The target was mitochondrial 39S ribosomal protein L33 from Platyhelminthes, possibly a single domain of it: MSSPASSRGLVKIVLVLMESLSGSGHCIHGFRCKTQTTPKEVIAFDPLIQQNVIYREKKKIKTLHKTH

The starting design was an 83-residue minibinder: SSPEEERRIQRLFDMAQDIYLILIANGARENPPLEFDSLEDFYRWAASLAIKYLGNPELIPISEADRRGILARMAYLDRVFSQ

Structure prediction before any mutation:
């Protein structure tokens, strides 16, 4: 078995919606490993306040078609 | 897998995602897939975006610092995913 599990399909990566912790309401699409147990956080640019801020995973995106 | 291996996978993933996030911060607009079946597939997707925008500088402005950061990540990850 290869030690880099990522090359064998053992790692699923899923699309998530991430929200700026600045309070601006800005969201971006980000990603995380499906097995990750903690909310994903990244530093990204918030154009509404023109600053780099922490974004935190708000929810996993399970579908992109309009069922709601 | 061990906690150490999971942290290594997470670091590689974070590095690949940073390529994408730098591009988005500089104005790239992309419709990402819902999921990837491997870290290598995710990296190849992010790297394809980098090749597009770094090779076509008229599409979005990317600072020299960000360009270097993207290329450094790609050089490292290319080694990780090569034979």
């Amino acid at each position: 078995m290869s030690s880099p599990a990522s090359s064998r399909g053992l790692v699923k990566i899923v699309l998530v919606l991430m929200e700026s912790l600045s309070g601006s309401g800005h969201c971006i699409h980000g990603f995380r490993c499906k097995t990750q147990t903690t909310p994903k956080e990244v530093i990204a640019f918030d154009p509404l306040i023109q600053q780099n801020v922490i974004y935190r995973e708000k929810k996993k995106i399970k579908t992109l078609h309009k069922t709601h | 897998s061990s906690p150490e291996e999971e942290r290594r996978i997470q670091r590689l993933f974070d590095m690949a995602q940073d390529i994408y996030l730098i591009l988005i911060a500089n104005g790239a607009r992309e419709n990402p897939p819902l999921e990837f079946d491997s870290l290598e597939d995710f990296y190849r997707w992010a790297a394809s975006l980098a090749i597009k925008y770094l090779g076509n500088p008229e599409l979005i402005p990317i600072s020299e610092a960000d360009r270097r950061g993207i290329l450094a990540r790609m050089a490292y990850l290319d080694r990780v995913f090569s034979q």

The site lay mainly on the target's strands, around a hydrophobic patch formed by I13 and F31. Binder helices 1 and 2 covered this patch, while the loop between them made backbone hydrogen bonds to target V11, I13 and L15. Target K12 and K40 formed salt bridges with binder D37 and D14, respectively. All structures and changes in binding were computed, and none was checked by measurement. Below, residues belong to the binder unless marked as the target's.

The first candidate carried Q10G and L34V. Q10, in helix 1, grazed target C33, Q36 and K40, while loop residue L34 hydrogen-bonded to the backbone of target L15 and lay against target T63 and L64. With these edits, the binder was predicted to attach less firmly, so the starting design remained the incumbent, the best design so far. No reliable pose emerged. Glycine may have destabilized the helix, or the shorter valine may have lost leucine's reach.

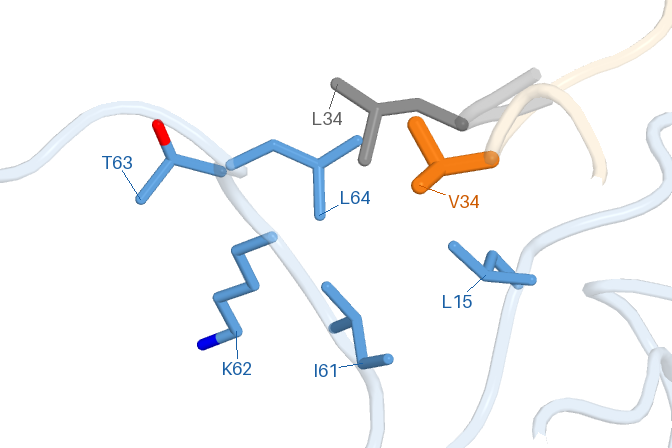
L34V overlaid on the earlier pose near target L15, T63 and L64, with the old side chain gray, the new one orange and target residues blue. Only one of the repeated predictions is pictured each time, with dashes for its possible hydrogen bonds; only those that persist from model to model count as bonds in the text.

The next candidate combined E35W in the loop with F42Y in helix 2. E35 rested on target V14, and F42 on target I13 and F31. There was reason to expect much weaker binding from the pair. The binder could not be placed with confidence. Tyrosine may have pushed a hydroxyl into a nonpolar contact, although the bulky tryptophan could also have contributed.

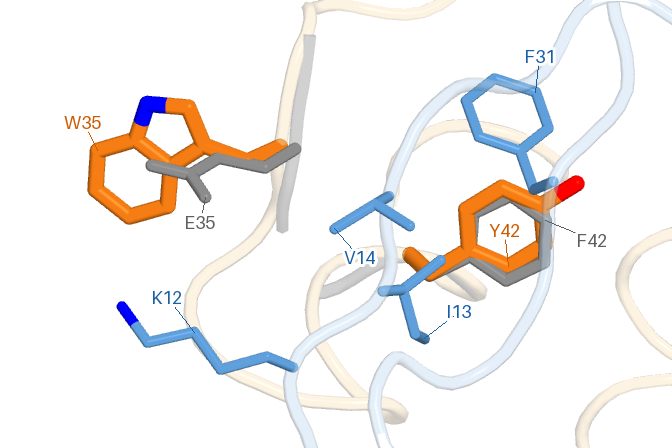
E35W and F42Y overlaid on the earlier pose near target K12, I13, V14 and F31.

F42Y was then paired with F81Y, which changed a helix 3 residue with no steady target contact. The model suggested that these edits greatly hindered recognition of the target. The pose was again uncertain. Two large losses sharing F42Y pointed to a poor fit for its hydroxyl beside target I13 and F31, though neither candidate isolated that edit.

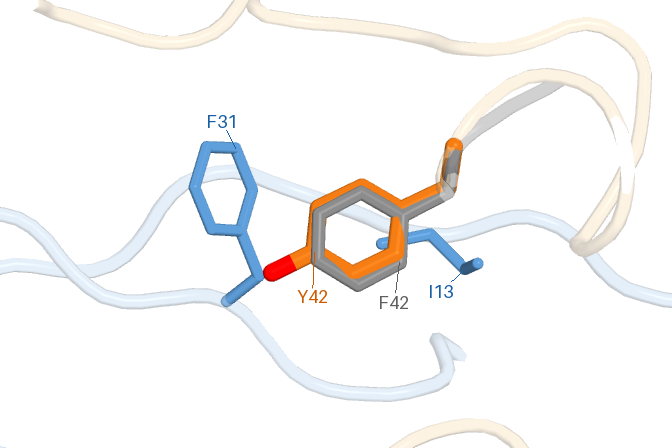
F42Y overlaid on the earlier pose near target I13 and F31.

L21D and E40K altered a helix 1 leucine that touched target V42 and a helix 2 glutamate with no persistent contact. They likely made the design a looser binder than the incumbent. The new contacts were unresolved. Placing a charge against valine would cost hydration and remove hydrophobic packing, but the share due to E40K was unknown.

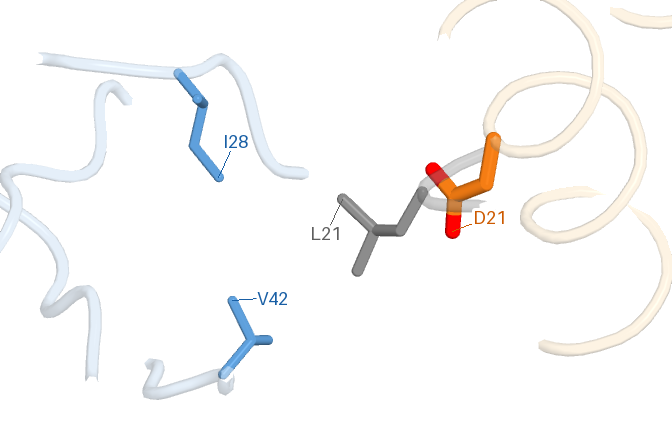
L21D beside target I28 and V42.

Another candidate carried P32N and L39F. In the loop, P32 nestled against target L15, H29 and F31, and in helix 2, L39 met target I13. Benchmarked against the incumbent, this variant ranked far lower for predicted binding. It yielded no dependable pose. Asparagine lacks proline's rigidity and nonpolar ring, so it may have loosened the loop, while phenylalanine may have crowded the patch.

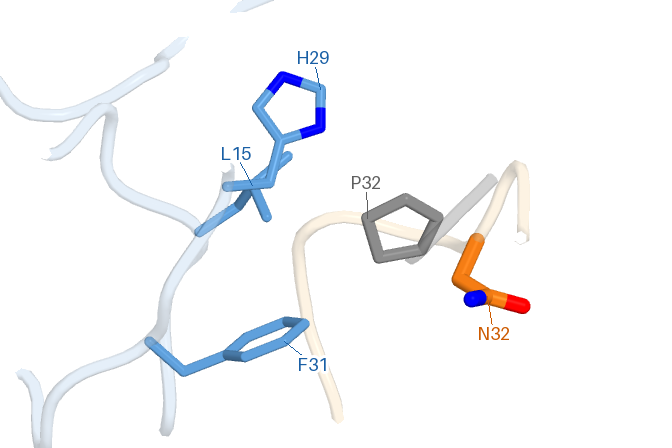
P32N overlaid on the earlier pose near target L15, H29 and F31.

Q10E and G69A changed the glutamine that brushed target C33, Q36 and K40 and a helix 3 glycine without steady target contact. Their computed effect on binding was an improvement, and both were carried forward in a new incumbent. Neither new residue held a steady contact, although L34 gained packing against target K62. The contacts at the edited positions thus did not explain the gain. Alanine may have stabilized its helix, or the added negative charge may have suited the basic target.

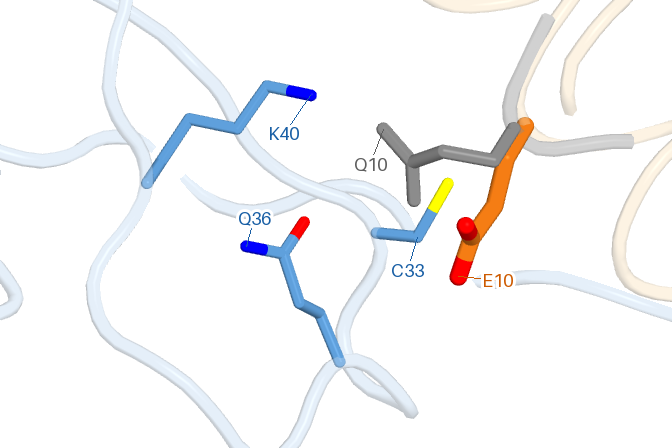
Q10E beside target C33, Q36 and K40.

On this background, M15E was combined with L34E. M15, in helix 1, had no lasting target contact, whereas L34 paired with the backbone of target L15 and lay along target I61, K62 and T63. Carrying these edits, the binder was expected to attach far less firmly. No convincing pose was found. Glutamate can make the same backbone bond, so any harm at position 34 probably began with the loss of the nonpolar side chain. M15E might also have disturbed the fold.

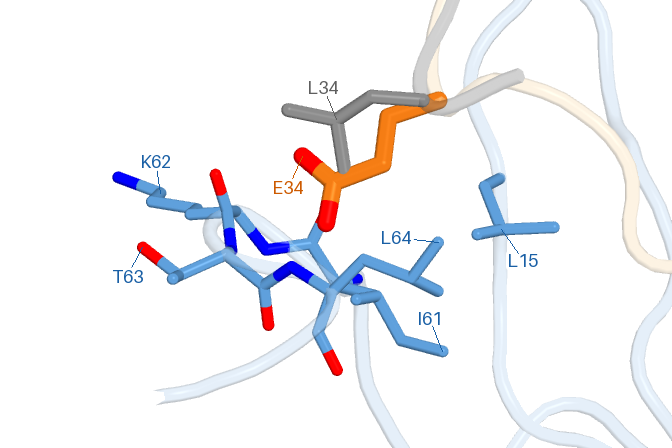
L34E overlaid on the earlier pose near target L15, I61, K62 and T63.

F13E and W45M replaced two aromatic residues. F13, in helix 1, contacted target I13, F31, R32, C33 and K40, and W45, in helix 2, leaned on target F31. The calculations gave reason to expect much weaker binding. The pose shifted, with E13 only grazing target C33 and M45 making no steady contact. L21 gained a contact with target H29, but I9 left target V11, D14 lost its salt bridge to target K40, and Q17 lost its hydrogen bond to the backbone of target F31. One or both rings therefore appeared to hold helix 1 in position for its other interactions.

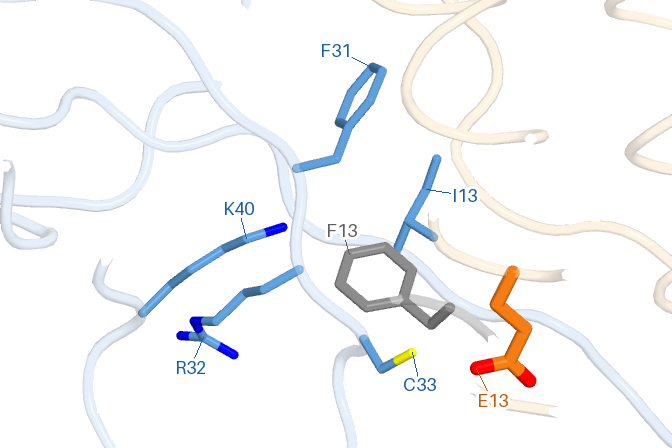
F13E beside target I13, F31, R32, C33 and K40.

L21K and F42P changed the leucine on target V42 and the phenylalanine on target I13 and F31. Modelling suggested that they severely hindered recognition. The bound arrangement was uncertain. Proline removed an aromatic contact and probably distorted helix 2, while lysine, like aspartate before it, brought charge to a nonpolar contact.

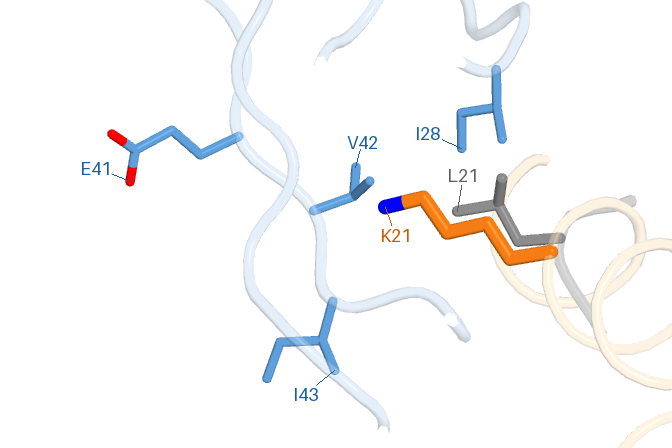
L21K overlaid on the earlier pose near target I28, E41, V42 and I43.

L21D, at the contact with target V42, was next combined with E5D, which shortened a helix 1 residue that skimmed target S7. The pair likely produced a far looser binder than the incumbent. No contacts could be assigned reliably. All three candidates with a charge at position 21 had fared worse, consistent with a hydrophobic preference there, although each carried a second edit.

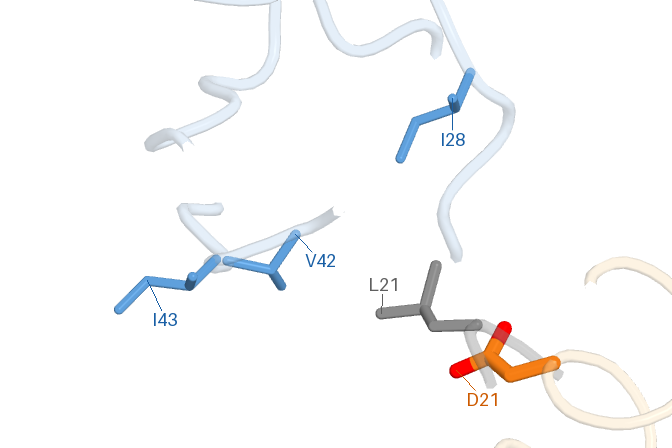
L21D beside target I28, V42 and I43.

F36L and E40R followed. Loop residue F36 hydrogen-bonded to the backbone of target I13 and set its ring against target I13 and F31. In this incumbent, E40 lay against target R8 and formed a salt bridge with it. The variant ranked far below the incumbent for predicted binding and had no well-defined pose. Leucine may have underfilled the ring's space, and arginine would be expected to repel target R8.

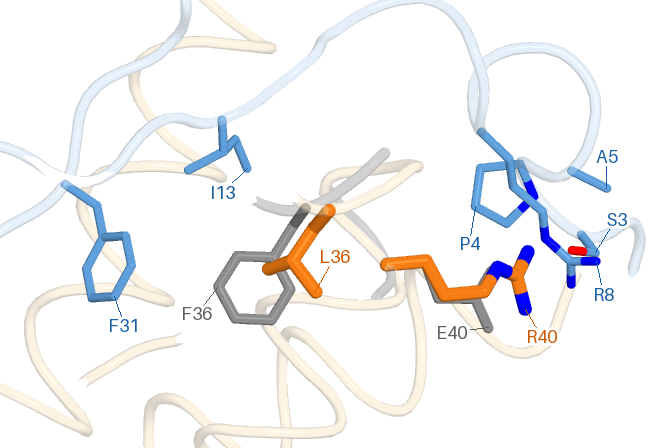
F36L and E40R overlaid on the earlier pose near target R8, I13 and F31.

A25L and L39Y enlarged two side chains, A25 in helix 1 against target F45 and L39 against target I13. Their modelled effect on binding was a large reduction. The binder's placement was unresolved. Crowding at either position was plausible, and the earlier candidate containing L39F also fitted the idea that position 39 had little room for a ring.

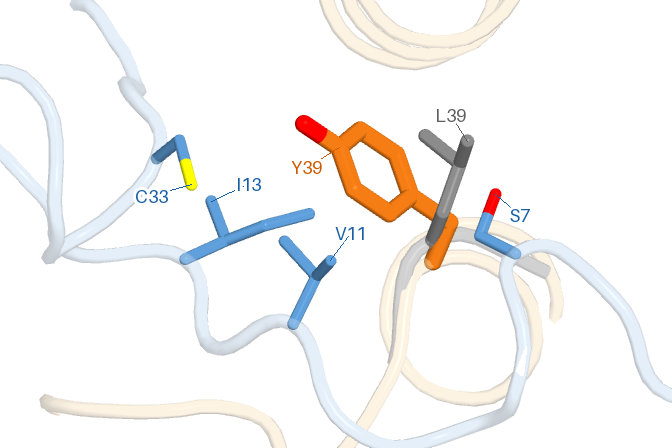
L39Y beside target S7, V11, I13 and C33.

S38W and F81M changed a loop serine in light contact with target R8, G9, V11 and I13, and a phenylalanine with no steady contact. With both edits, the binder was predicted to hold the target far less firmly. W38 merely brushed target V11, M81 made no steady contact, and Y20 lost its hydrogen bond to the backbone of target H29. Tryptophan added bulk without useful packing and may have unsettled the interface, though an effect of F81M on the fold remained possible.

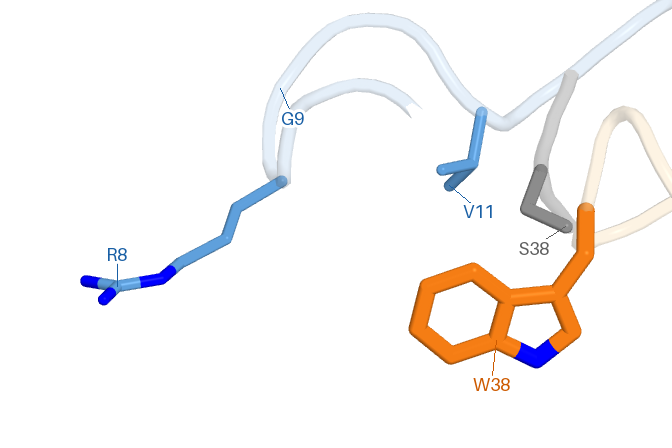
S38W beside target R8, G9 and V11.

F13R and A25S replaced the ring lying among target I13, F31, R32, C33 and K40 and the alanine on target F45. Binding was expected to be much weaker as a result. No trustworthy pose was obtained. Both charges had now been tried at position 13 in candidates with large losses, suggesting a need for the nonpolar ring, but the role of A25S could not be separated.

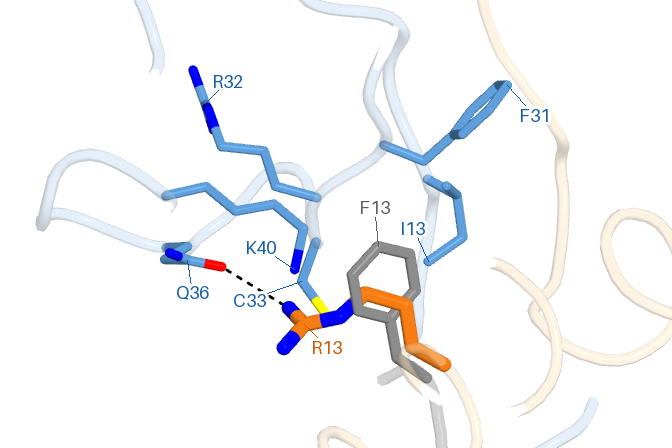
F13R beside target I13, F31, R32, C33 and K40.

A25G and R79S removed the methyl group touching target F45 and a helix 3 arginine with no persistent target contact. The model suggested that they enhanced recognition, and this candidate became the incumbent. G25 only skimmed target F45, S79 made no steady contact, and L39 no longer rested on target I13. These contacts did not account for the improvement. Glycine may have let helix 1 settle differently, or removing a positive charge may have eased repulsion from the basic target.

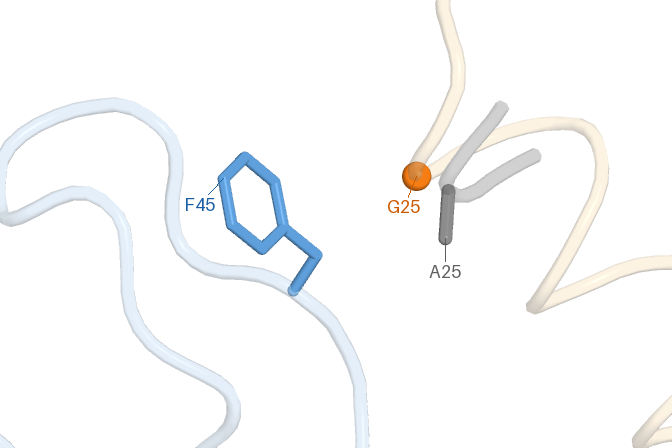
A25G beside target F45.

L34A and F36Y were made in the new incumbent's loop. L34 lay along target I61 through L64, and F36 against target I13 and F31, with their backbones bonded to target L15 and I13, respectively. The edits likely made the design a much looser binder, and they were not retained. The pose could not be established. Alanine probably gave up leucine's packing, while tyrosine may have brought a hydroxyl onto the hydrophobic patch.

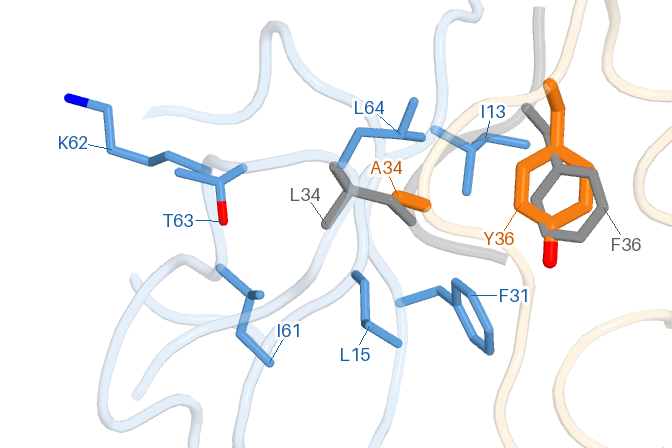
L34A and F36Y overlaid on the earlier pose near target I13, L15, F31 and I61 through L64.

The best design overall carried Q10E, A25G, G69A and R79S. It ranked far above the start for predicted binding and had a confidently modelled interface. Its sequence was: SSPEEERRIERLFDMAQDIYLILIGNGARENPPLEFDSLEDFYRWAASLAIKYLGNPELIPISEADRRAILARMAYLDSVFSQ

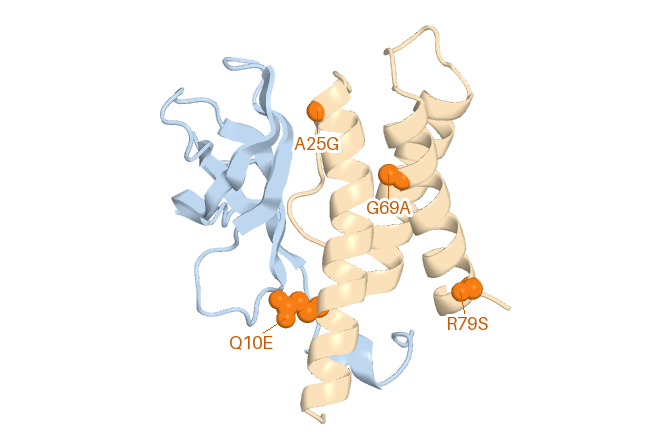
The final complex, with the target pale blue, the binder pale orange and side chains that differ from the start as orange spheres.

The predictions favored a binder that covered target I13 and F31 with the aromatic rings of F13, F36 and F42, joined on target F31 by Y20 and W45. Around this core they favored nonpolar side chains: L21 on target V42, P32 on target L15, H29 and F31, and L34 along target I61 through L64. The backbones of L34 and F36 paired with the target strand, Q17 and Y20 hydrogen-bonded to the target backbone, and acidic D14, D37 and E40 met target K40, K12 and R8, respectively.

Because edits came in pairs, preferences at single positions remained inferences. The predictions disfavored candidates with charge at positions 13, 21 or 34, tyrosine at 36 or 42, proline at 42, added bulk at 25, 38 or 39, or a basic residue at 40. They favored keeping the aromatic core and loop intact, with a very small residue at 25 and a more negative overall charge supplied by edits outside the core.